# Mutational analysis of a minibinder designed against CheA

Target, from the signal transduction histidine kinase CheA of the Patescibacteria group: MVKVDLSGYKNLYLQTAKEYLNKLSVSLDELSRDVSNKEALNNLHIASHSLKSQSQVMNYENVVEICLDIENVSSNALQGVIQLNNDAILNIQKEAGKLREMLKQVQHDN

Starting minibinder, 93 residues: MTPKEKVLEELKKEVKKIRSSLSPEKKEQLDKLVDELVEEAKEEGLTKEELYDKGEGFIPIFFPDLSEEIEDIAVEFFLELVERREEEEKKKQ

Backbone model:
């Protein structure tokens, strides 16, 4: 076997993925109170990028797809390409809820 | 050394300190990962982009609390380590 054995990293992945999901949730809560909060927007971008990247290496493509959406929206908002509003924040919060359910499924898949 | 080079050197020292602070179990797991990636690169070839993508994924798995700036340097250091070890293995053949 030459390729990296990913099964050995699943538990560490889940620990850190839950940390990034919590950071996403905190940032989204801050944005729901002040959609113009640039620090919260930057933290949302960082957490979504990191969760996407670790999920890519673990081949959890359903998680990657949602994180990529959040990463793209947050990146475009930081660059001034789009302007966030409260409806956009609500949509991203729904996506974060989907991520939480997907991580529960990963944890139960042995 | 320029001021920019001094800042980069200080950040690399921070990455080495963070790596050395890992528990023995995490150090062994990280070393095993590097060895497995070197073997994959030798057997199947990895592009620089593919190796970078792997580093971007594994670094946050091992180090979830790094600042973005430190994480970027950790990923670059990871790439350099894998590439250097791969080159050393080729010279022994």
């Amino acid at each position: 076997m030459v390729k990296v054995d990913l099964s050995g990293y699943k538990n560490l992945y889940l620990q850190t993925a839950k940390e990034y999901l919590n950071k996403l949730s905190v940032s989204l809560d801050e944005l729901s109170r002040d959609v113009s909060n640039k620090e919260a927007l930057n933290n949302l971008h960082i957490a979504s990028h990191s969760l996407k990247s670790q999920s890519q290496v673990m081949n959890y493509e359903n998680v990657v797809e949602i994180c990529l959406d959040i990463e793209n929206v947050s990146s475009n908002a930081l660059q001034g390409v789009i302007q966030l509003n409260n409806d956009a924040i609500l949509n991203i919060q729904k996506e974060a809820g989907k991520l939480r359910e997907m991580l529960k499924q990963v944890q139960h898949d042995n | 050394m320029t001021p920019k080079e001094k800042v980069l050197e200080e950040l690399k020292k921070e990455v080495k300190k963070i790596r050395s602070s890992l528990s023995p179990e995490k150090k062994e797991q990280l070393d095993k990962l590097v060895d497995e990636l070197v073997e994959e690169a030798k057997e199947e070839g990895l592009t620089k982009e593919e190796l970078y993508d792997k580093g971007e994924g594994f670094i946050p798995i091992f180090f979830p609390d790094l600042s973005e700036e430190i994480e970027d340097i950790a990923v670059e250091f990871f790439l350099e380590l894998v590439e250097r070890r791969e080159e050393e293995e080729k010279k022994k053949q």

The site comprises the target's N-terminal loop (M1 to D5) and a helical surface. There, hydrophobic and aromatic target residues, including L6, Y9, L12, Y13, Y20, V57 and M58, lie among polar ones such as T16, E19, K23, H49 and Q54. The starting binder engages it mainly through helices 2 and 3 and the loop after helix 3.

All structures and all effects on binding are computed rather than measured. Each trial mutates the best design so far, called the parent.

## Trial 1: I70->Q

Relative to the starting design, I70->Q yields a better predicted binder. Neither side chain at this helix 4 position keeps contact with the target. Elsewhere, binder F58 gains packing against target L6, while binder P64 loses a backbone hydrogen bond to target Y20. These shifts do not clearly explain the gain. The mutation is carried forward.

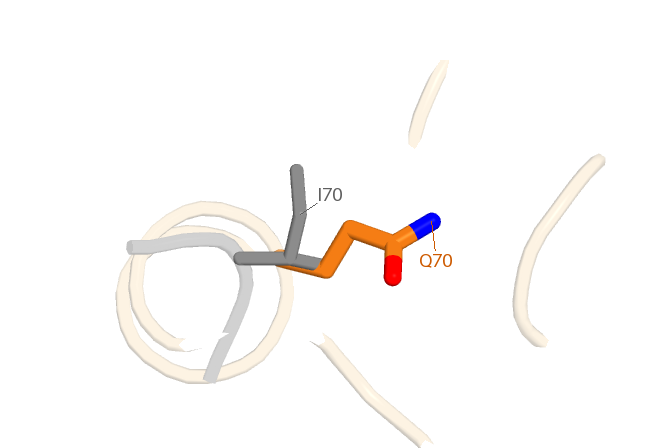
I70->Q, with the old side chain in gray and the new in orange; target residues, blue in other close-ups, are too distant to be drawn. Each close-up shows one of several predicted models, with close polar atoms joined by dashes; some don't hold up in repeat predictions, and the text doesn't count them.

## Trial 2: L37->D

L37->D produces much weaker predicted binding. In the parent, L37 on helix 2 rests against target V4, whereas the variant cannot be placed reliably on the target. A short, charged aspartate is probably a poor partner for the nonpolar valine. The parent is retained.

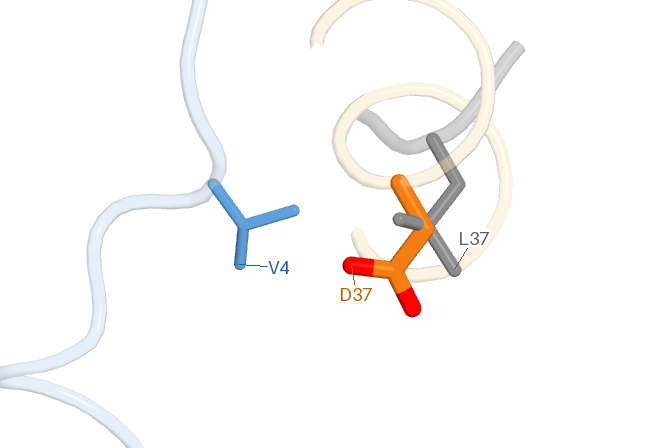
L37->D beside target V4, with the variant overlaid on the parent's pose.

## Trial 3: P64->G

Our calculations indicate that P64->G disfavors complex formation. The binder's loop proline packs against target T16, E19 and Y20 and makes a backbone hydrogen bond to target K23. Glycine only grazes the first three, and binder helix 2 also loses hydrogen bonds to target Y9. Removing the ring appears costly when the rest of the loop is unchanged. The variant is set aside.

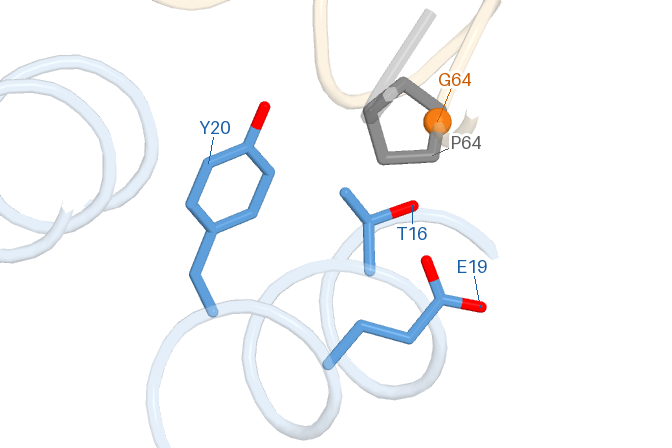
P64->G with target T16, E19 and Y20.

## Trial 4: A41->S, P60->K, F62->Y and P64->S

Together, A41->S, P60->K, F62->Y and P64->S strongly destabilize the modelled complex. Binder A41 has no stable target contact, but P60 lies against target Y20, F62 against target Y9 and L12, and P64 against target T16, E19 and Y20. No dependable binding mode emerges for the variant. Making these packing residues more polar may be responsible, though their effects cannot be separated. None is kept.

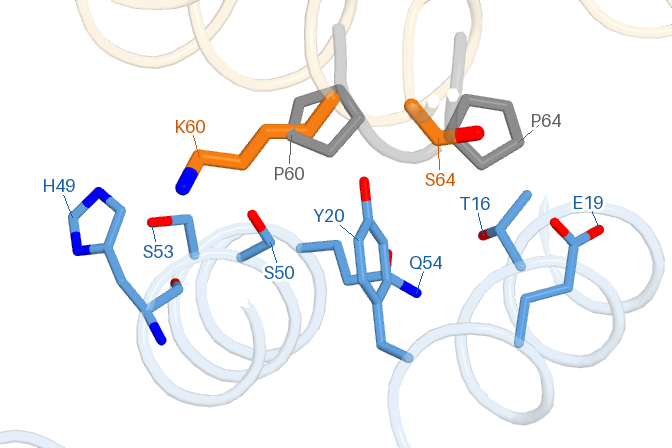
P60->K and P64->S overlaid on the parent's pose, near target T16, E19, Y20, S50 and Q54.

## Trial 5: E40->R, E56->K, P60->G and K91->E

One would expect the variant with E40->R, E56->K, P60->G and K91->E to bind far more weakly than the parent. Beforehand, binder E40 contacts target K3, E56 hydrogen-bonds to target H49 and P60 meets target Y20, while K91 has no lasting contact. The variant's placement is uncertain. Positive charges near the target's lysine and histidine could be unfavorable, and glycine could loosen helix 3. The parent stands.

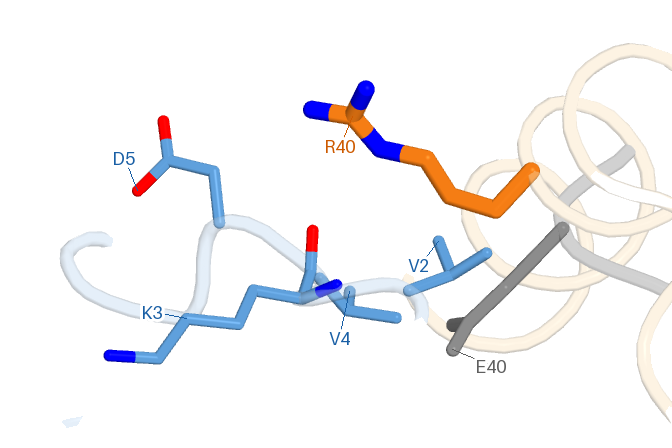
E40->R with target V2, K3, V4 and D5.

## Trial 6: Q29->E and D72->E

Introducing Q29->E and D72->E sharply lowers predicted affinity. Binder Q29, on helix 2, hydrogen-bonds to the backbone of target G8, while D72 on helix 4 makes no persistent contact. Unlike glutamine, charged glutamate cannot donate a hydrogen bond to a backbone carbonyl. That explanation is tentative, because the mutations come together and give no reliable complex. Both are discarded.

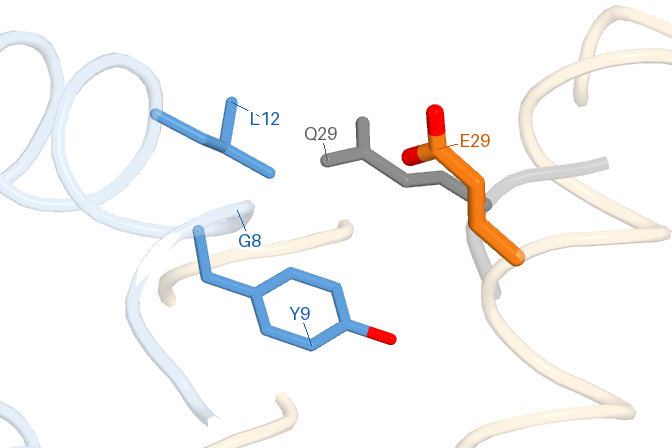
Q29->E with target G8, Y9 and L12.

## Trial 7: E56->S and E68->M

Relative to the parent, E56->S and E68->M give a roughly equivalent predicted binder. On helix 3, serine gives up the hydrogen bond to target H49 and only brushes target S53. On helix 4, methionine preserves packing against target I46 and extends it to H49. The added packing may offset the lost polar contact. The parent is unchanged.

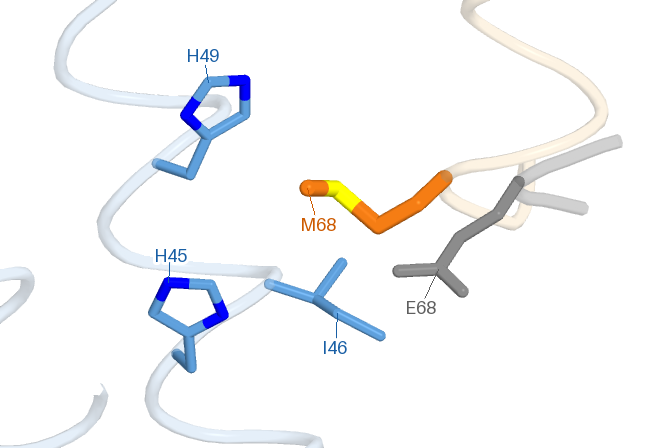
E68->M with target H45, I46 and H49.

## Trial 8: K26->R and F58->W

K26->R with F58->W produces tighter predicted binding. On helix 2, arginine lies against target L12 as lysine does. On helix 3, tryptophan keeps the contacts with target L6, Y9 and V57 and also reaches target M58, which binder I61 releases. The larger ring plausibly fills this hydrophobic patch better, outweighing the hydrogen bonds that helix 2 loses to target Y9, but neither mutation is tested alone. Both enter the parent.

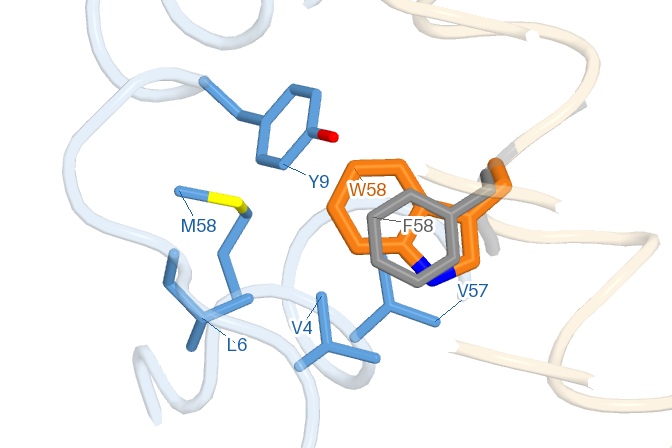
F58->W with target V4, L6, Y9, V57 and M58.

## Trial 9: L37->N and I61->N

Calculations indicate that L37->N and I61->N strongly disfavor complex formation. Binder L37 covers target V4, while I61 on helix 3 sits among target L12, Y13 and Q54 and makes a backbone hydrogen bond to target T16. With asparagines, no well-defined complex is found. Small polar amides probably cannot replace this aliphatic packing, consistent with the aspartate result at position 37. Neither is retained.

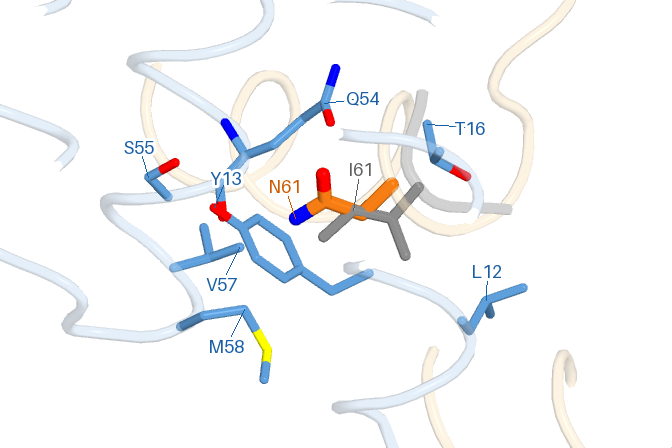
I61->N overlaid on the parent's pose, among target L12, Y13, T16, Q54 and M58.

## Trial 10: E40->D and F62->L

E40->D and F62->L destabilize the modelled complex. Either acid at binder position 40 only skims the target's N-terminal loop. On helix 3, leucine keeps the phenylalanine's contact with target Y9 but loses L12, suggesting that the ring is better able to span both. Packing of binder L37 on target V4 and binder P60 on target Y20 also disappears, so the cost may be distributed. The parent is kept.

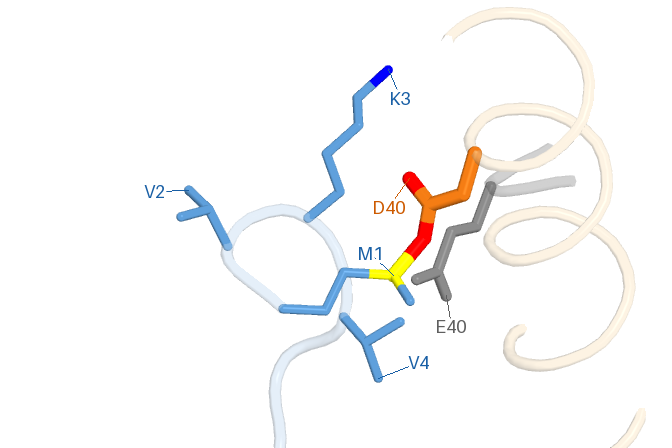
E40->D with target M1, V2, K3 and V4.

## Trial 11: E43->W and P60->A

The variant with E43->W and P60->A is expected to bind more tightly than the parent. Binder position 43, on helix 2, goes from no sustained contact to a glancing one with target M1. On helix 3, P60 packs against target Y20 and Q54, whereas alanine meets Y20 and S50 and adds a backbone hydrogen bond to Y20. Binder W58 gains target V4, and target M58 passes back to binder I61. A small, helix-favoring residue may seat this segment better, although its contribution is not isolated. Both mutations are carried forward.

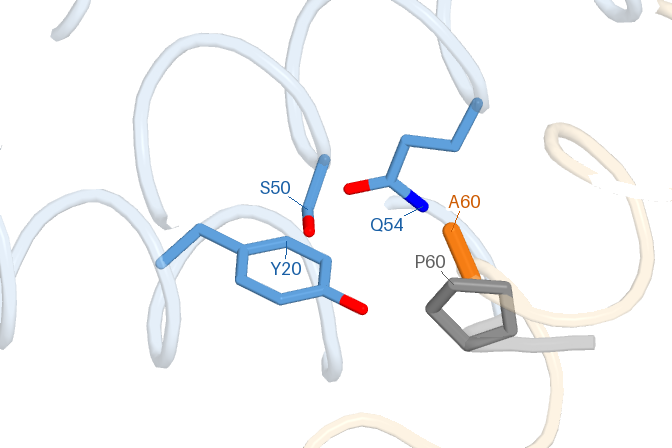
P60->A with target Y20, S50 and Q54.

## Trial 12: R26->K and D65->L

Introducing R26->K and D65->L lowers predicted affinity. Binder K26 maintains packing against target L12 and adds a hydrogen bond to target Q15. In the binder's loop, D65 forms a salt bridge with target K23 while lying near the like-charged target E19. Leucine removes both interactions and finds no steady partner in this variant. Losing the salt bridge without replacement may explain the decline, though the loss of arginine could contribute. The parent stands.

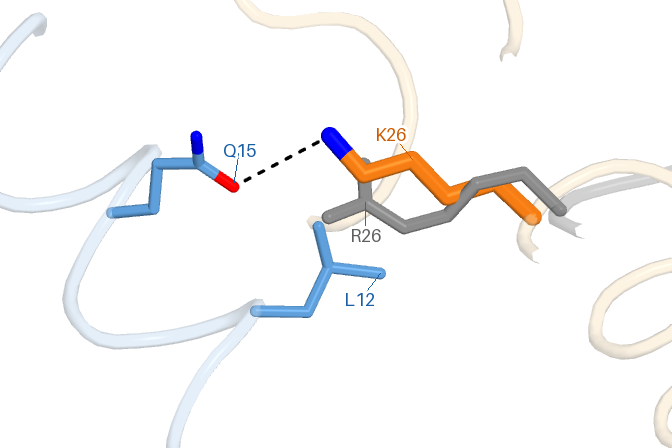
R26->K with target L12 and Q15.

## Trial 13: W58->L and A60->Y

Relative to the parent, W58->L and A60->Y make a much poorer predicted binder. Binder W58 spans target V4, L6, Y9 and V57, whereas leucine scarcely reaches V57. Tyrosine at binder position 60 keeps packing against target Y20 and S50 and adds S53, but loses the backbone hydrogen bond to Y20. Neighboring I61 loses contact with target Y13 and T16. Helix 3 may have too little bulk at one position and too much at the other. Both mutations are dropped.

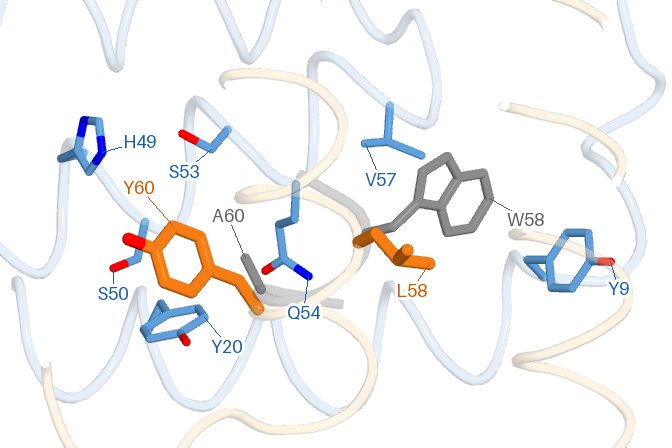
A60->Y and W58->L with target Y9, Y20, S50, S53 and V57.

## Trial 14: Q29->S and W58->H

Q29->S with W58->H produces far weaker computed binding. In this parent, Q29 leans on target Y9, and W58 covers target V4, L6, Y9 and V57. The variant has no trustworthy bound arrangement. Histidine is smaller and more polar than tryptophan, and serine is shorter than glutamine, so both could reduce packing around the target tyrosine. Neither is adopted.

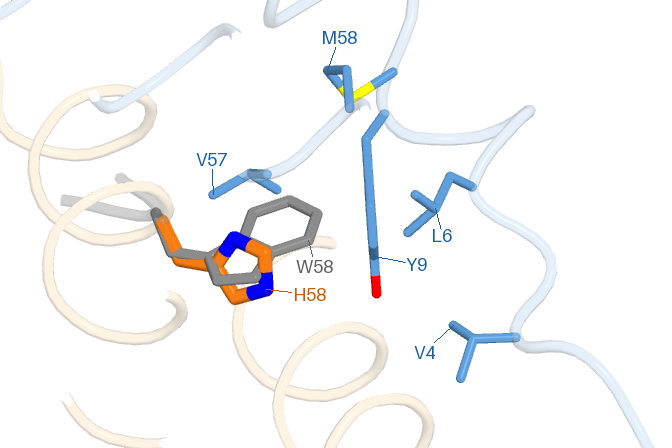
W58->H with target V4, L6, Y9, V57 and M58.

## Trial 15: E44->D

Our calculations indicate that E44->D is about neutral toward complex formation. The helix 2 glutamate makes only marginal contact with target K3, whereas aspartate forms a salt bridge with it. This brings no clear benefit, perhaps because water competes effectively for charges near a chain terminus. The parent keeps E44.

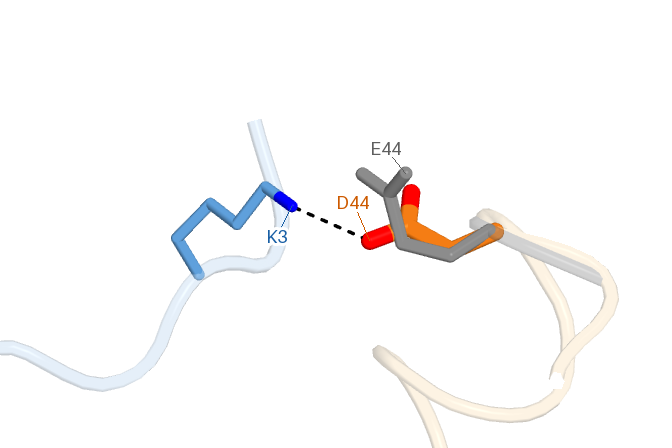
E44->D with target K3.

## Trial 16: E36->F

E36->F greatly destabilizes the modelled complex. The helix 2 glutamate lightly touches target V2, V4 and Y9, while phenylalanine packs against target V2, K3 and V4. The contacts do not explain the loss, and they show that added packing need not improve a design. The mutation is discarded.

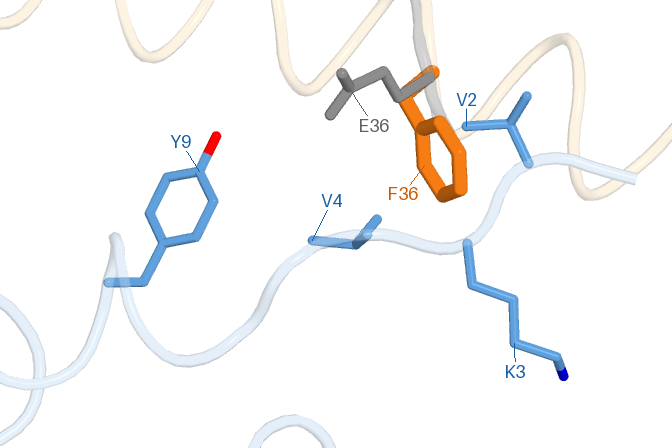
E36->F with target V2, K3, V4 and Y9.

## Trial 17: E56->Y and D65->E

One would expect the variant with E56->Y and D65->E to bind much more weakly than the parent. Binder E56 hydrogen-bonds to target H49 and D65 pairs with target K23, but the variant cannot be positioned with confidence. Since trial 7 tolerates losing the H49 bond, tyrosine's bulk or the longer acid in the loop seems a likelier cause. The parent is retained.

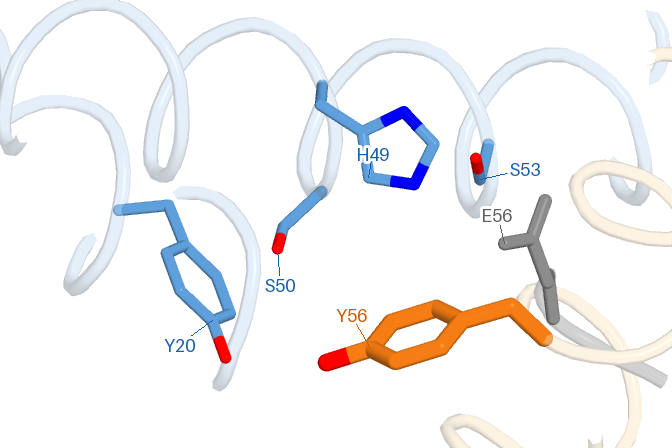
E56->Y with target Y20, H49, S50 and S53.

## Trial 18: R19->Y, W43->E, P64->G and D65->L

Introducing R19->Y, W43->E, P64->G and D65->L raises predicted affinity. Binder position 19, on helix 1, has no stable target contact before or after, and position 43 trades a faint contact with target M1 for one with V2. In the loop, G64 gives up proline's packing, and its backbone hydrogen bond goes to target Y20 instead of K23. Binder L65 now packs against target Y20 and K23, replacing both the salt bridge and the close approach to like-charged target E19.

Each loop mutation appears in a poorer variant earlier, in trials 3 and 12. Together, glycine's flexibility may let leucine reach the target, although the accompanying mutations and the changed parent could also matter. All four are kept.

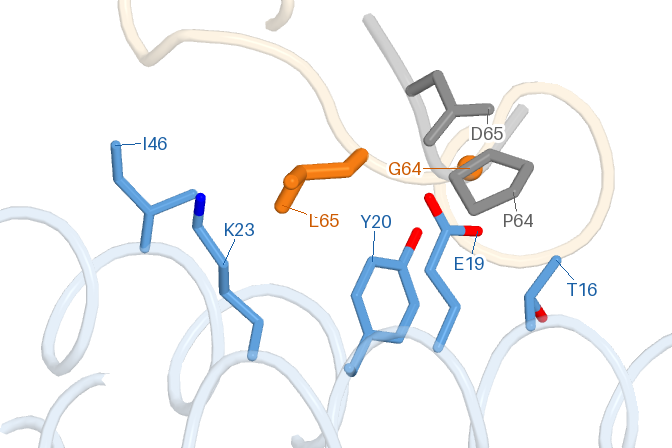
P64->G and D65->L with target T16, E19, Y20, K23 and I46.

## Final design

The best design, from trial 18: MTPKEKVLEELKKEVKKIYSSLSPERKEQLDKLVDELVEEAKEEGLTKEELYDKGEGWIAIFFGLLSEEQEDIAVEFFLELVERREEEEKKKQ

It carries R19->Y, K26->R, F58->W, P60->A, P64->G, D65->L and I70->Q, with position 43 restored to glutamate. It is predicted to bind far better than the starting design, and its interface is modelled with confidence.

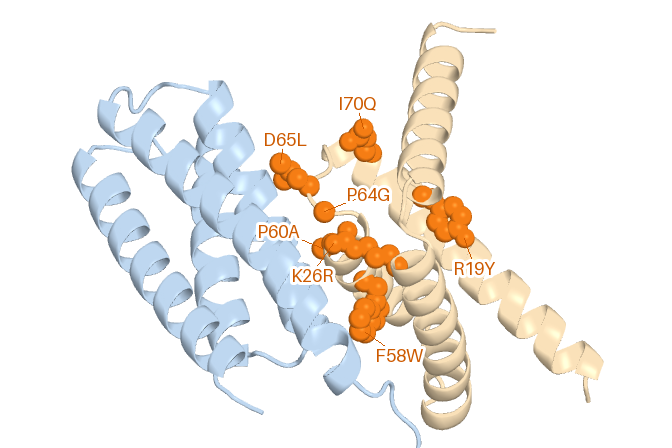
The final complex, with the target in pale blue, the binder in pale orange and side chains that differ from the start as orange spheres.

## What the predictions favor

The predictions favor a hydrophobic face on binder helix 3. It has a large aromatic at 58 against target V4, L6, Y9 and V57, an aliphatic residue at 61 among target L12, Y13, Q54 and M58, and phenylalanine at 62 across target Y9 and L12. Small alanine suits position 60 beside target Y20. In the following loop, glycine at 64 and leucine at 65 are favored as a pair, engaging target Y20 and K23.

On binder helix 2, the favored design keeps leucines at 33 and 37 against target V4, glutamate at 36 hydrogen-bonded to target Y9, glutamate at 40 beside target K3, and arginine at 26 against target L12 and Q15.

The clearest things to avoid are aspartate at binder position 37, phenylalanine at 36 and glycine at 64 on its own. Combined mutations also argue, less directly, against smaller residues at 58, bulky or charged ones at 60 and a polar one at 61.